Antibody variants against a nitrite reductase small subunit

An arginine sits in a surface loop, directly beside a glutamate, on the small subunit of assimilatory nitrite reductase [NAD(P)H] from Planctomycetia. That protein, possibly just one domain of it, is our target, and the binder is an antibody Fv. Every structure and effect on binding here is a model's presumably reasonable guess, and none is measured.

Target sequence: MTATVTRVQLCTLDDLPTGLGRAFEVGGRPIAVFLGREGQVFAVDGKCPHKSGPLADGMLIGEQVVCPLHAFRFDGTSGACDQESVCGIQAYATEVRDGTVFVTVPLS

Starting design: VH: EVQLVQSGAEVKKPGSSVKVSCKASGYKINYRTVHWVRQAPGQGLEWIGEILHLLGITNYNQKFKDRATLTVDKSTSTAYMELSSLRSEDTAVYYCARMAFIKDKNGRLVIWGQGTLVTVSS VL: DIQMTQSPSSVSASVGDRVTITCKASQGINNKLAWYQQKPGKSPKLLIYAAGNLASGVPSRFSDSGSGTDFTLTISSLQPEDFATYFCQQYGGDVWTFGGGTKVEIK

Predicted structure:
């Protein structure tokens, strides 16, 4: 696949609280990043599709990102919502290398 | 650099308590689970419990649940393990450890303190 | 709790020997298995995590194999610095549990 993406360094693992989110902006794109108890790193859209809730202010329960406004749950890998009537969010590929966190985002 | 530095060796009498400290540098201690493990002389490793201060999670091995207390002081970046009603079989090296497992292929970071010898004798 | 049965409890070996250590979990652990090396008076050192992933800075002579409940650590050609005690550990359940250890001694 030759899709145009870029790999962006965000932070170190030590910058991420376990179970709570951190907000980033990558190319104008709001991104929320979470670290799970088992070391999983999830990167998702920073805005919930329901009323643009700030997902970085939410929390991670298991592998689901929980929106702080209405408690919708989004799968951290797929972005799928637990409510059928709510659109999912974009999830982004992440990589951790030597304690540094990277995200892969579309260039355009 | 990420480090866990533990308090010095202690000699205790049976029936007393010990409080071992574990100071983290290079990260915020309340962001990660701190595990406590002990090793009696010539023996294997025995898990005492874990604490994730940020989320208020504390879990104990049932063997220690009535005697062990795990706490974290985030202002000093220090975790504590207190063991009460000491017996001679509690003589061991006590370790604190941080474990961060990374779901992706890129590794995980496990850091152990240097260990604290606690000797219980009359 | 998930029991980890490690064998053998000790092995006598010479430099250059191939050493194999096994751990058996009492139930499946989703490959959440780690291997540690420990020398006297020192903290454990991580060798392998998530069943098959070599920790940073660990020589390639260390490897593991297995899945489900049965796991094996192999040292392909024992070196003088490898005389130590080795432990497996599962982290798939709520409680850490360790194998009983295998002391690798000079023959």
């Amino acid at each position: 696949m030759t899709a145009t993406v870029t790999r962006v360094q965000l932070c170190t693992l030590d910058d991420l609280p376990t179970g709570l989110g951190r907000a980033f902006e990558v190319g104008g794109r709001p991104i929320a990043v979470f670290l799970g108890r088992e070391g999983q790193v999830f990167a998702v859209d920073g805005k919930c599709p329901h009323k643009s809730g700030p997902l970085a202010d939410g929390m991670l329960i298991g592998e689901q990102v929980v929106c702080p406004l209405h408690a919708f749950r989004f799968d951290g890998t797929s972005g799928a919502c637990d409510q059928e009537s709510v659109c999912g969010i974009q999830a982004y590929a992440t990589e951790v290398r030597d304690g540094t966190v990277f995200v892969t985002v579309p260039l355009s | 650099e990420v480090q866990l530095v533990q308090s010095g060796a202690e000699v205790k009498k049976p029936g007393s308590s010990v409080k071992v400290s574990c100071k983290a540098s290079g990260y915020k201690i309340n962001y990660r689970t701190v595990h406590w493990v002990r090793q009696a002389p010539g023996q294997g490793l025995e898990w005492i419990g874990e604490i994730l201060h940020l989320l208020g999670i504390t879990n104990y091995n049932q063997k220690f649940k009535d005697r062990a207390t795990l706490t974290v002081d985030k202002s000093t970046s220090t975790a504590y393990m207190e063991l009460s009603s000491l017996r001679s079989e509690d003589t061991a090296v006590y370790y604190c450890a941080r474990m961060a497992f990374i779901k992706d292929k890129n590794g995980r970071l496990v850091i152990w303190g240097q260990g604290t010898l606690v000797t219980v004798s009359s | 709790d998930i029991q980890m049965t490690q064998s053998p409890s000790s092995v006598s070996a010479s430099v250059g020997d191939r050493v194999t250590i096994t751990c058996k979990a009492s139930q499946g652990i989703n490959n959440k298995l780690a291997w540690y090396q420990q020398k006297p008076g020192k903290s454990p050192k991580l060798l392998i995590y998530a069943a098959g992933n070599l920790a940073s800075g660990v020589p390639s002579r260390f490897s593991d194999s297995g899945s489900g409940t049965d796991f094996t650590l192999t040292i392909s050609s024992l070196q003088p610095e490898d005389f130590a005690t080795y432990f497996c550990q599962q982290y798939g359940g709520d409680v850490w549990t360790f194998g009983g250890g295998t002391k690798v001694e000079i023959k």

Binder residues carry H: for the heavy chain or L: for the light chain, and target residues have no prefix. Numbering runs sequentially along each chain and follows no antibody scheme. Each variant is made from, and compared with, the working design, meaning the best so far. Initially that is the starting design, which the model cannot place on the target with confidence.

Scoring of I to K at position H:102 with K to Y at position L:32 puts predicted binding below the working design. CDR-H3 gains a positive charge and CDR-L1 loses one, but neither design has a reliable pose, so contacts offer no explanation.

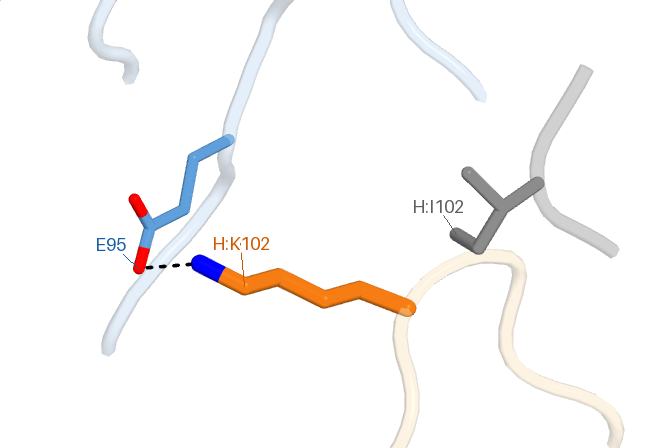
I to K at position H:102 near E95, with the old binder laid onto the new pose, the old side chain gray, the new one orange and target residues blue. Throughout, dashed lines are the polar contacts of just the one model drawn; the text follows the consensus of the predictions, so the two can differ.

Once N to L at position H:106 and L to V at position H:109 are introduced, the predicted interaction weakens. CDR-H3 trades an amide for a hydrophobic group and has another side chain shortened, while its placement remains uncertain.

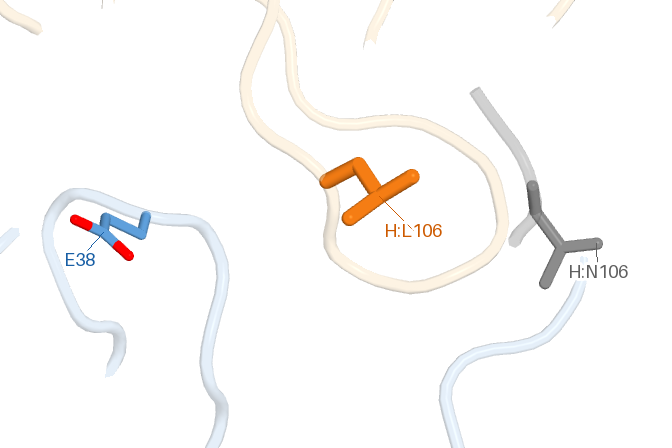
N to L at position H:106 near E38, with the old binder laid onto the new pose.

From what the model says, Y to N at position H:27 with Y to L at position H:31 likely diminishes binding. Both remove aromatic rings from CDR-H1, though without a trustworthy pose we cannot say what either ring touches.

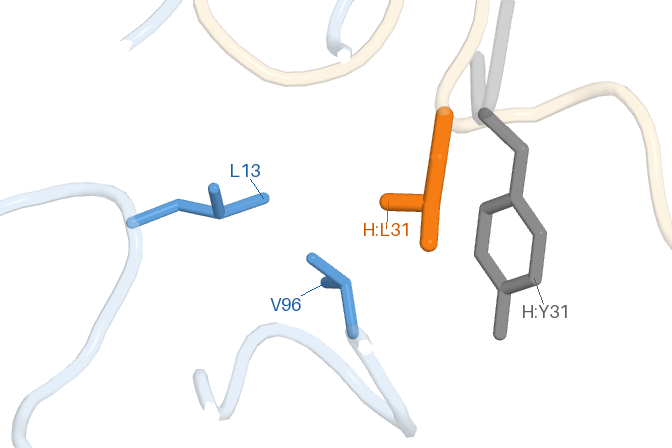
Y to L at position H:31 near L13 and V96, overlaid in the new pose.

For R to Y at position H:32 with L to Y at position H:54, the call is weaker predicted binding. These tyrosines add aromatic surface to CDR-H1 and CDR-H2, yet the Fv still finds no convincing seat.

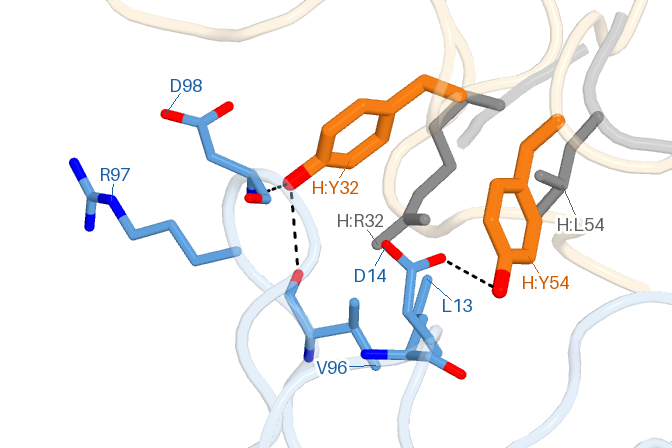
R to Y at position H:32 and L to Y at position H:54 with L13, D14 and V96 to D98, overlaid in the new pose.

Scoring of Y to Q at position H:27 with D to R at position H:104 places the variant below the working design in predicted binding. CDR-H1 loses a ring and a CDR-H3 charge is reversed, with no dependable geometry to interpret. The starting design stays.

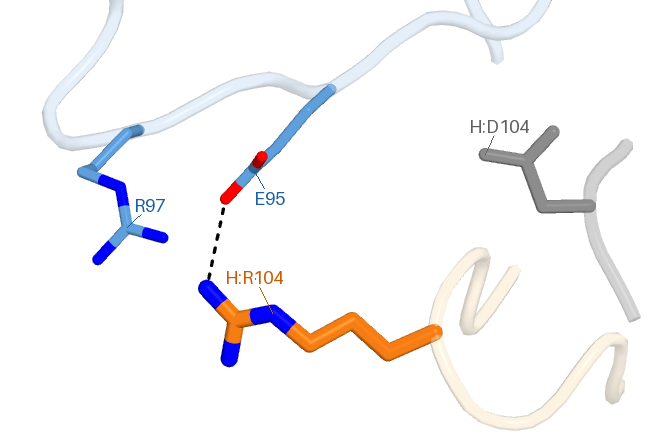
D to R at position H:104 near E95 and R97, overlaid in the new pose.

Once T to Y at position H:33 and Y to K at position L:91 are introduced, the predicted interaction strengthens greatly, and a confident pose appears. H:Y33 in CDR-H1 lies against T18 and R37, while L:K91 in CDR-L3 only grazes E38. The ring plausibly bridges two target loops, and the lysine may suit its acidic neighbour, but their contributions cannot be separated. Both are carried forward.

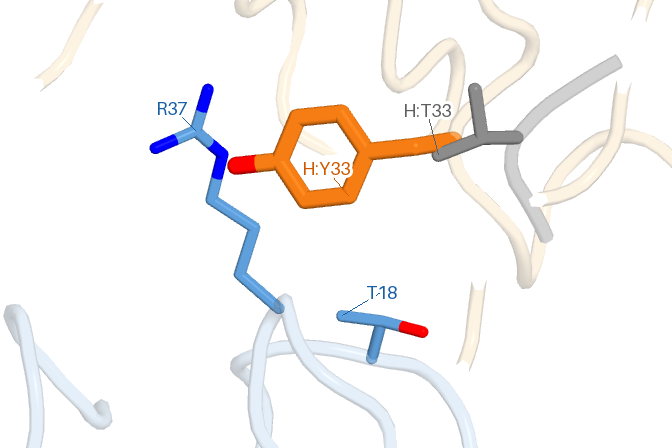
T to Y at position H:33, with T18 and R37.

According to the model, E to D at position H:50 with L to W at position H:52 likely diminishes binding severely. In CDR-H2, the shorter acid keeps the salt bridge to R37. Where leucine touches only T18, tryptophan also reaches G19 and L20 and hydrogen bonds to the T18 backbone. But the pose shifts: H:Y31 leaves L16, H:L54 leaves P17 and H:L55 leaves G19. New contacts, including a salt bridge from H:R32 to D14, apparently do not make up for that displacement.

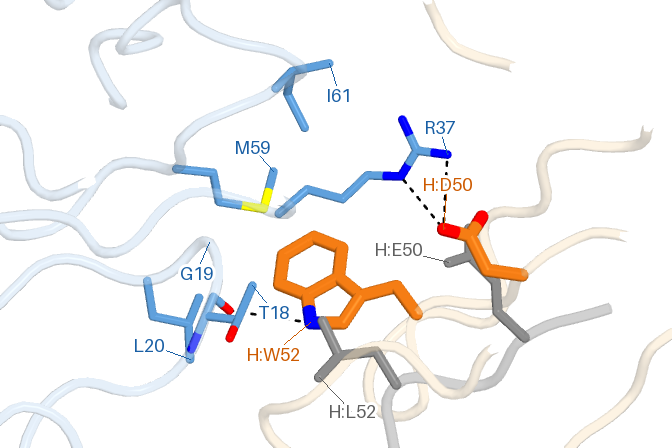
L to W at position H:52 and E to D at position H:50, with T18, G19, L20 and R37.

For A to Y at position H:100 with I to V at position H:102, the call is improved predicted binding. In CDR-H3, alanine hardly reaches E38 and G39, whereas tyrosine rests against both, extends to L35 and hydrogen bonds to T18. Valine keeps isoleucine's contacts with G39 and V96 but gives up L13, and L:K91 gains a salt bridge to E38. The ring probably fills underused space, though the gain belongs to the pair. Both join the working design.

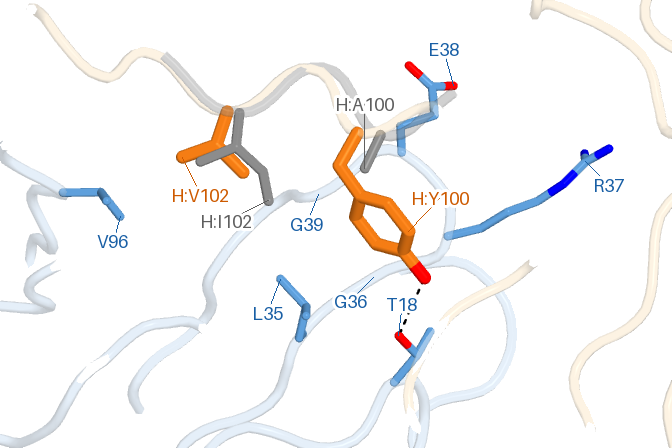
A to Y at position H:100 and I to V at position H:102, with T18, L35, E38, G39 and V96.

Scoring of F to Y at position H:101 puts predicted binding below the working design. H:F101 lies against E38, and their backbones share a hydrogen bond. Tyrosine instead contacts L13 and G39 and bonds to the G39 backbone. H:R108 picks up the E38 backbone, but H:Y100 loses its hold on T18, L35 and G39. Accommodating one hydroxyl seems to unsettle the neighbouring ring.

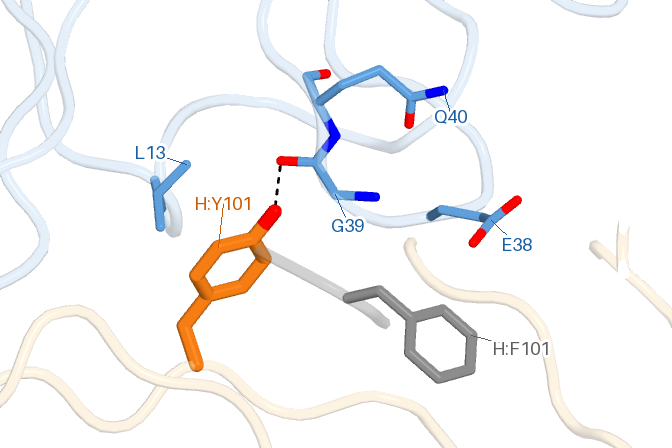
F to Y at position H:101 with L13, E38, G39 and Q40, overlaid in the new pose.

Once V to Y at position H:102 is introduced, the predicted interaction weakens sharply. Valine fits against G39 and V96, and with tyrosine the model no longer settles on a pose. Since isoleucine also fits here, the space probably suits a branched aliphatic group and is too tight for a ring.

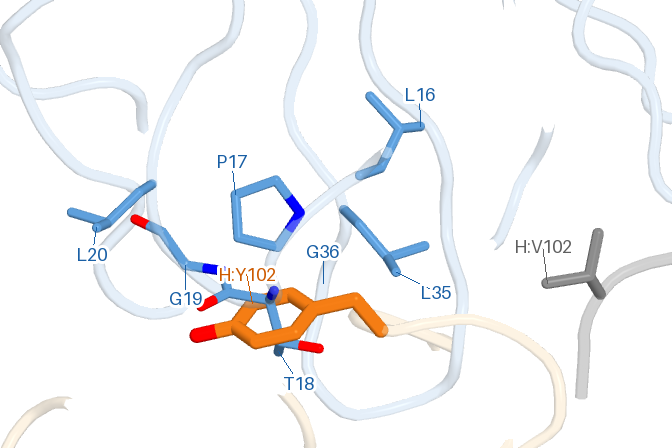
V to Y at position H:102, laid onto the earlier pose, with L16 to L20, L35 and G36.

From what the model says, Y to V at position H:100 with D to R at position H:104 likely diminishes binding. Of the tyrosine's contacts, valine retains only E38. H:D104 lies along V96, R97 and D98 and hydrogen bonds to the backbone of D98 and G99, whereas arginine merely brushes D98. H:R108 gains a bond to the E38 backbone, but E38 loses its bond to H:F101 and its salt bridge to L:K91. Either mutation could be responsible.

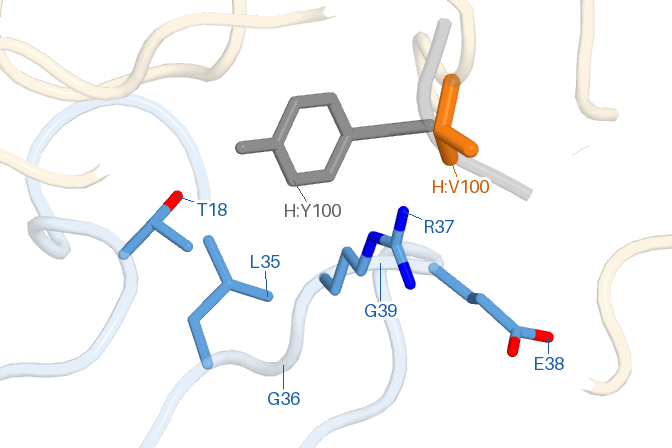
Y to V at position H:100, with T18 and L35 to G39.

For Y to G at position H:100, the call is weaker predicted binding. Glycine only skims R37, E38 and G39, so the T18 hydrogen bond and L35 packing disappear, as does the salt bridge from L:K91 to E38. This single mutation supports the idea that the tyrosine side chain itself contributes, although glycine may also loosen the loop.

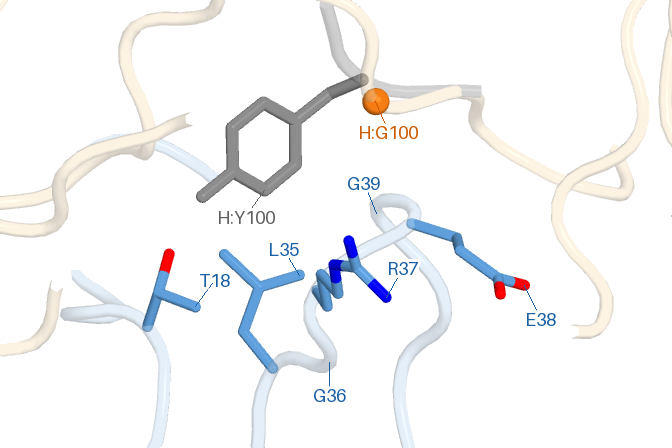
Y to G at position H:100, with T18 and L35 to G39.

Scoring of D to R at position H:104 alone places predicted binding far below the working design, with no reliable pose remaining. A short carboxylate is well suited to accepting backbone hydrogen bonds at D98 and G99. Arginine's side chain cannot do that, and it may also be repelled by R97. The contacts do not explain why the same mutation costs less alongside valine at H:100.

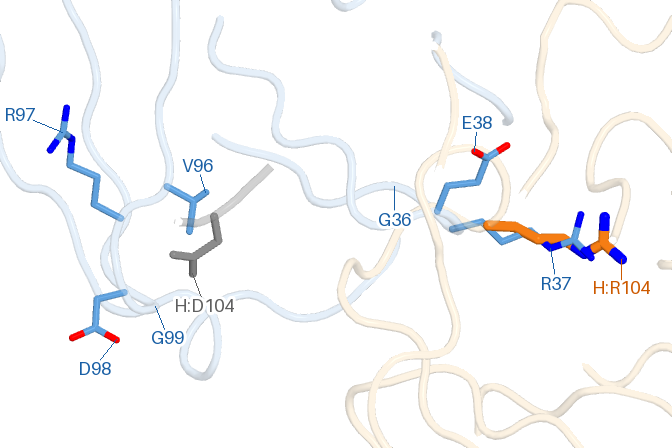
D to R at position H:104, laid onto the earlier pose, with G36 to E38 and V96 to G99.

Once Y to R at position H:31 and Y to V at position H:100 are introduced, the predicted interaction weakens. H:R31 keeps the P17 contact and the bonds from its own backbone to T18, while trading L16 packing for hydrogen bonds to the backbone of D14 and D15. H:V100 again touches only E38, which loses its bond to H:F101 and salt bridge to L:K91 while gaining a bond to H:R108. Losing H:Y100 could account for the decline, so the arginine's own effect remains open.

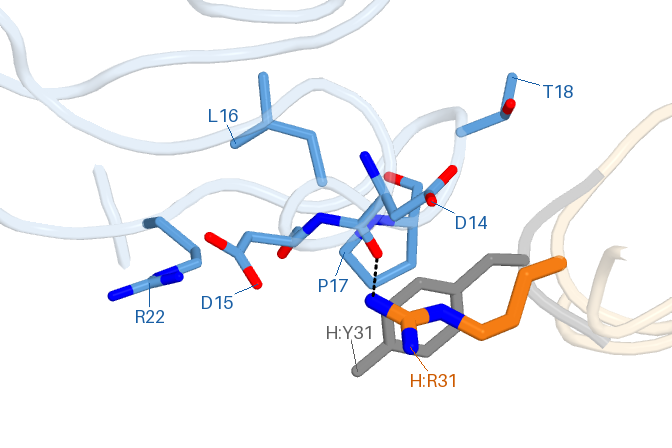
Y to R at position H:31, with D14 to T18 and R22.

According to the model, R to K at position H:32 likely enhances binding. Arginine hydrogen bonds to the backbone of L13 and L16. Lysine keeps both, adds the D14 backbone and nestles against D14 and L35. Its compact ammonium group probably fits better among the carbonyls at the end of this short helix. Nearby, H:Y27 gains contact with D14 and H:R98 forms a salt bridge to it, although L:K32 loses its salt bridge to E63. The mutation is carried forward.

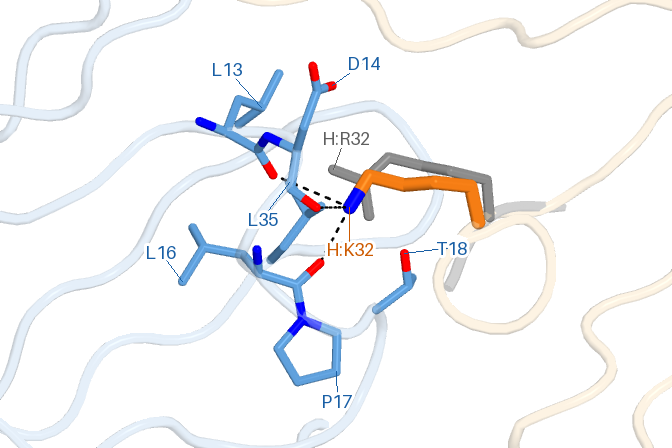
R to K at position H:32, with L13, D14, L16 and L35.

For L to N at position H:52 with D to K at position H:104, the call is much weaker predicted binding. In the working design, the leucine rests on T18, and the aspartate lies against V96 and R97 while bonding to the D98 backbone. The variant cannot be placed with confidence. That fits a positive charge being unwelcome at H:104, but the loss of hydrophobic packing at H:52 may share the blame.

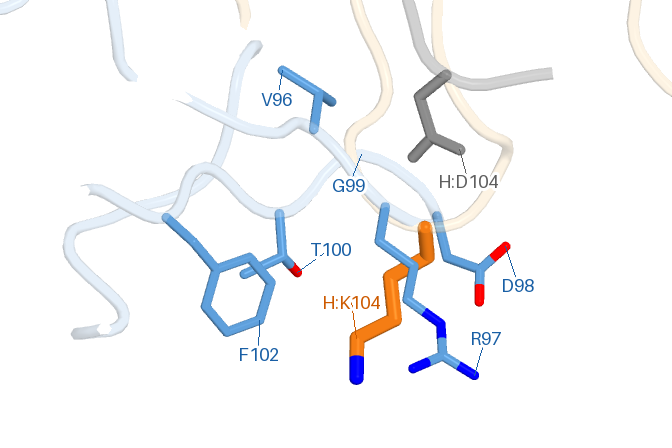
D to K at position H:104, laid onto the earlier pose, with V96 to T100 and F102.

Scoring of E to W at position H:50 with D to Y at position L:94 puts predicted binding far below the working design. Both original residues engage R37, H:E50 by a salt bridge and L:D94 in CDR-L3 through its backbone. With two aromatics there, no credible pose survives. Removing negative charge and adding bulk around the arginine is a likely cause, though neither mutation is tested alone.

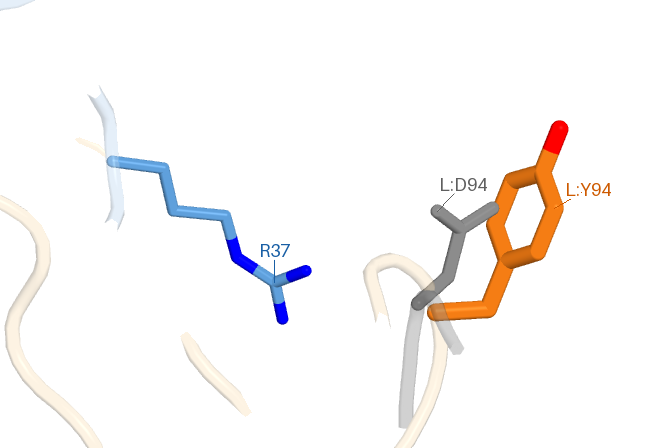
D to Y at position L:94, laid onto the earlier pose, with R37.

Once Y to D at position H:31 is introduced, the predicted interaction weakens greatly. Aspartate preserves the P17 contact and the backbone bonds to T18, but loses the ring's packing against D15 and L16. H:K32 also loses its bonds to L13 and D14, and H:Y27 leaves D14, while L:K32 regains its salt bridge to E63. An acid so near D14 and D15 probably pushes CDR-H1 away from the helix.

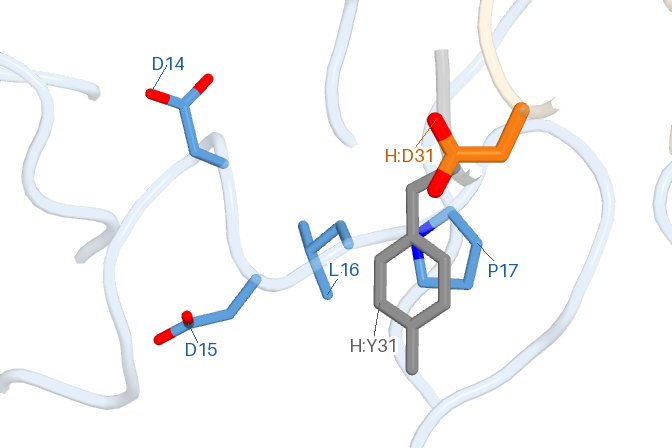
Y to D at position H:31, with D14, D15, L16 and P17.

The best design overall therefore carries R to K at position H:32, T to Y at position H:33, A to Y at position H:100, I to V at position H:102 and Y to K at position L:91. It is predicted to bind far better than the start, and its modelled interface is confident.

Final design: VH: EVQLVQSGAEVKKPGSSVKVSCKASGYKINYKYVHWVRQAPGQGLEWIGEILHLLGITNYNQKFKDRATLTVDKSTSTAYMELSSLRSEDTAVYYCARMYFVKDKNGRLVIWGQGTLVTVSS VL: DIQMTQSPSSVSASVGDRVTITCKASQGINNKLAWYQQKPGKSPKLLIYAAGNLASGVPSRFSDSGSGTDFTLTISSLQPEDFATYFCQQKGGDVWTFGGGTKVEIK

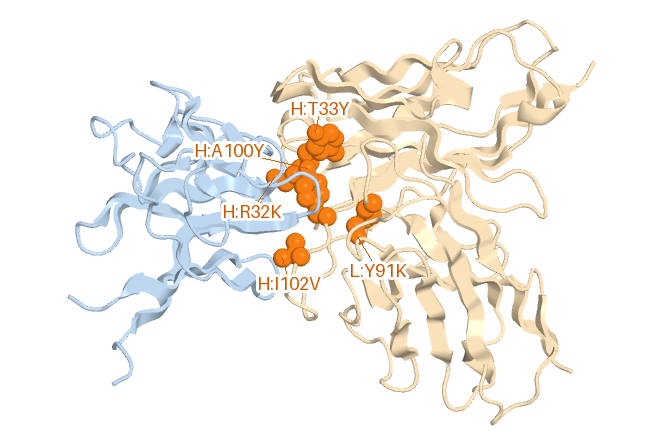
The whole final complex, with the target pale blue, the binder pale orange and side chains that differ from the start as orange spheres.

The predictions favor a binder that holds three neighbouring patches. Along L13 to L20, they favor lysine at H:32 to meet the backbone carbonyls and tyrosine at H:31 to cover D15 to P17, with H:R98 pairing with D14. Leucines at H:52, H:54 and H:55 supply hydrophobic contact along P17 to L20.

Around R37 and E38, they favor complementary charges flanked by rings: H:E50 for the arginine, L:K32 and L:K91 beside the glutamate, and L:W96 against both. Tyrosines at H:33 and H:100 tie this loop to T18, and H:F101 adds a backbone hydrogen bond to E38. The evidence for H:Y33 and L:K91 applies only to the pair. At V96 to D98, the preference is for a compact aliphatic residue at H:102 and aspartate at H:104.

The predictions argue most strongly against an acid at H:31, a large ring at H:102 and a long cation at H:104, and also against shrinking H:100 or adding a hydroxyl at H:101. Paired mutations further caution against bulky aromatics at H:50, H:52 and L:94. A side chain that gains contacts of its own can still lower predicted binding when its neighbours lose theirs.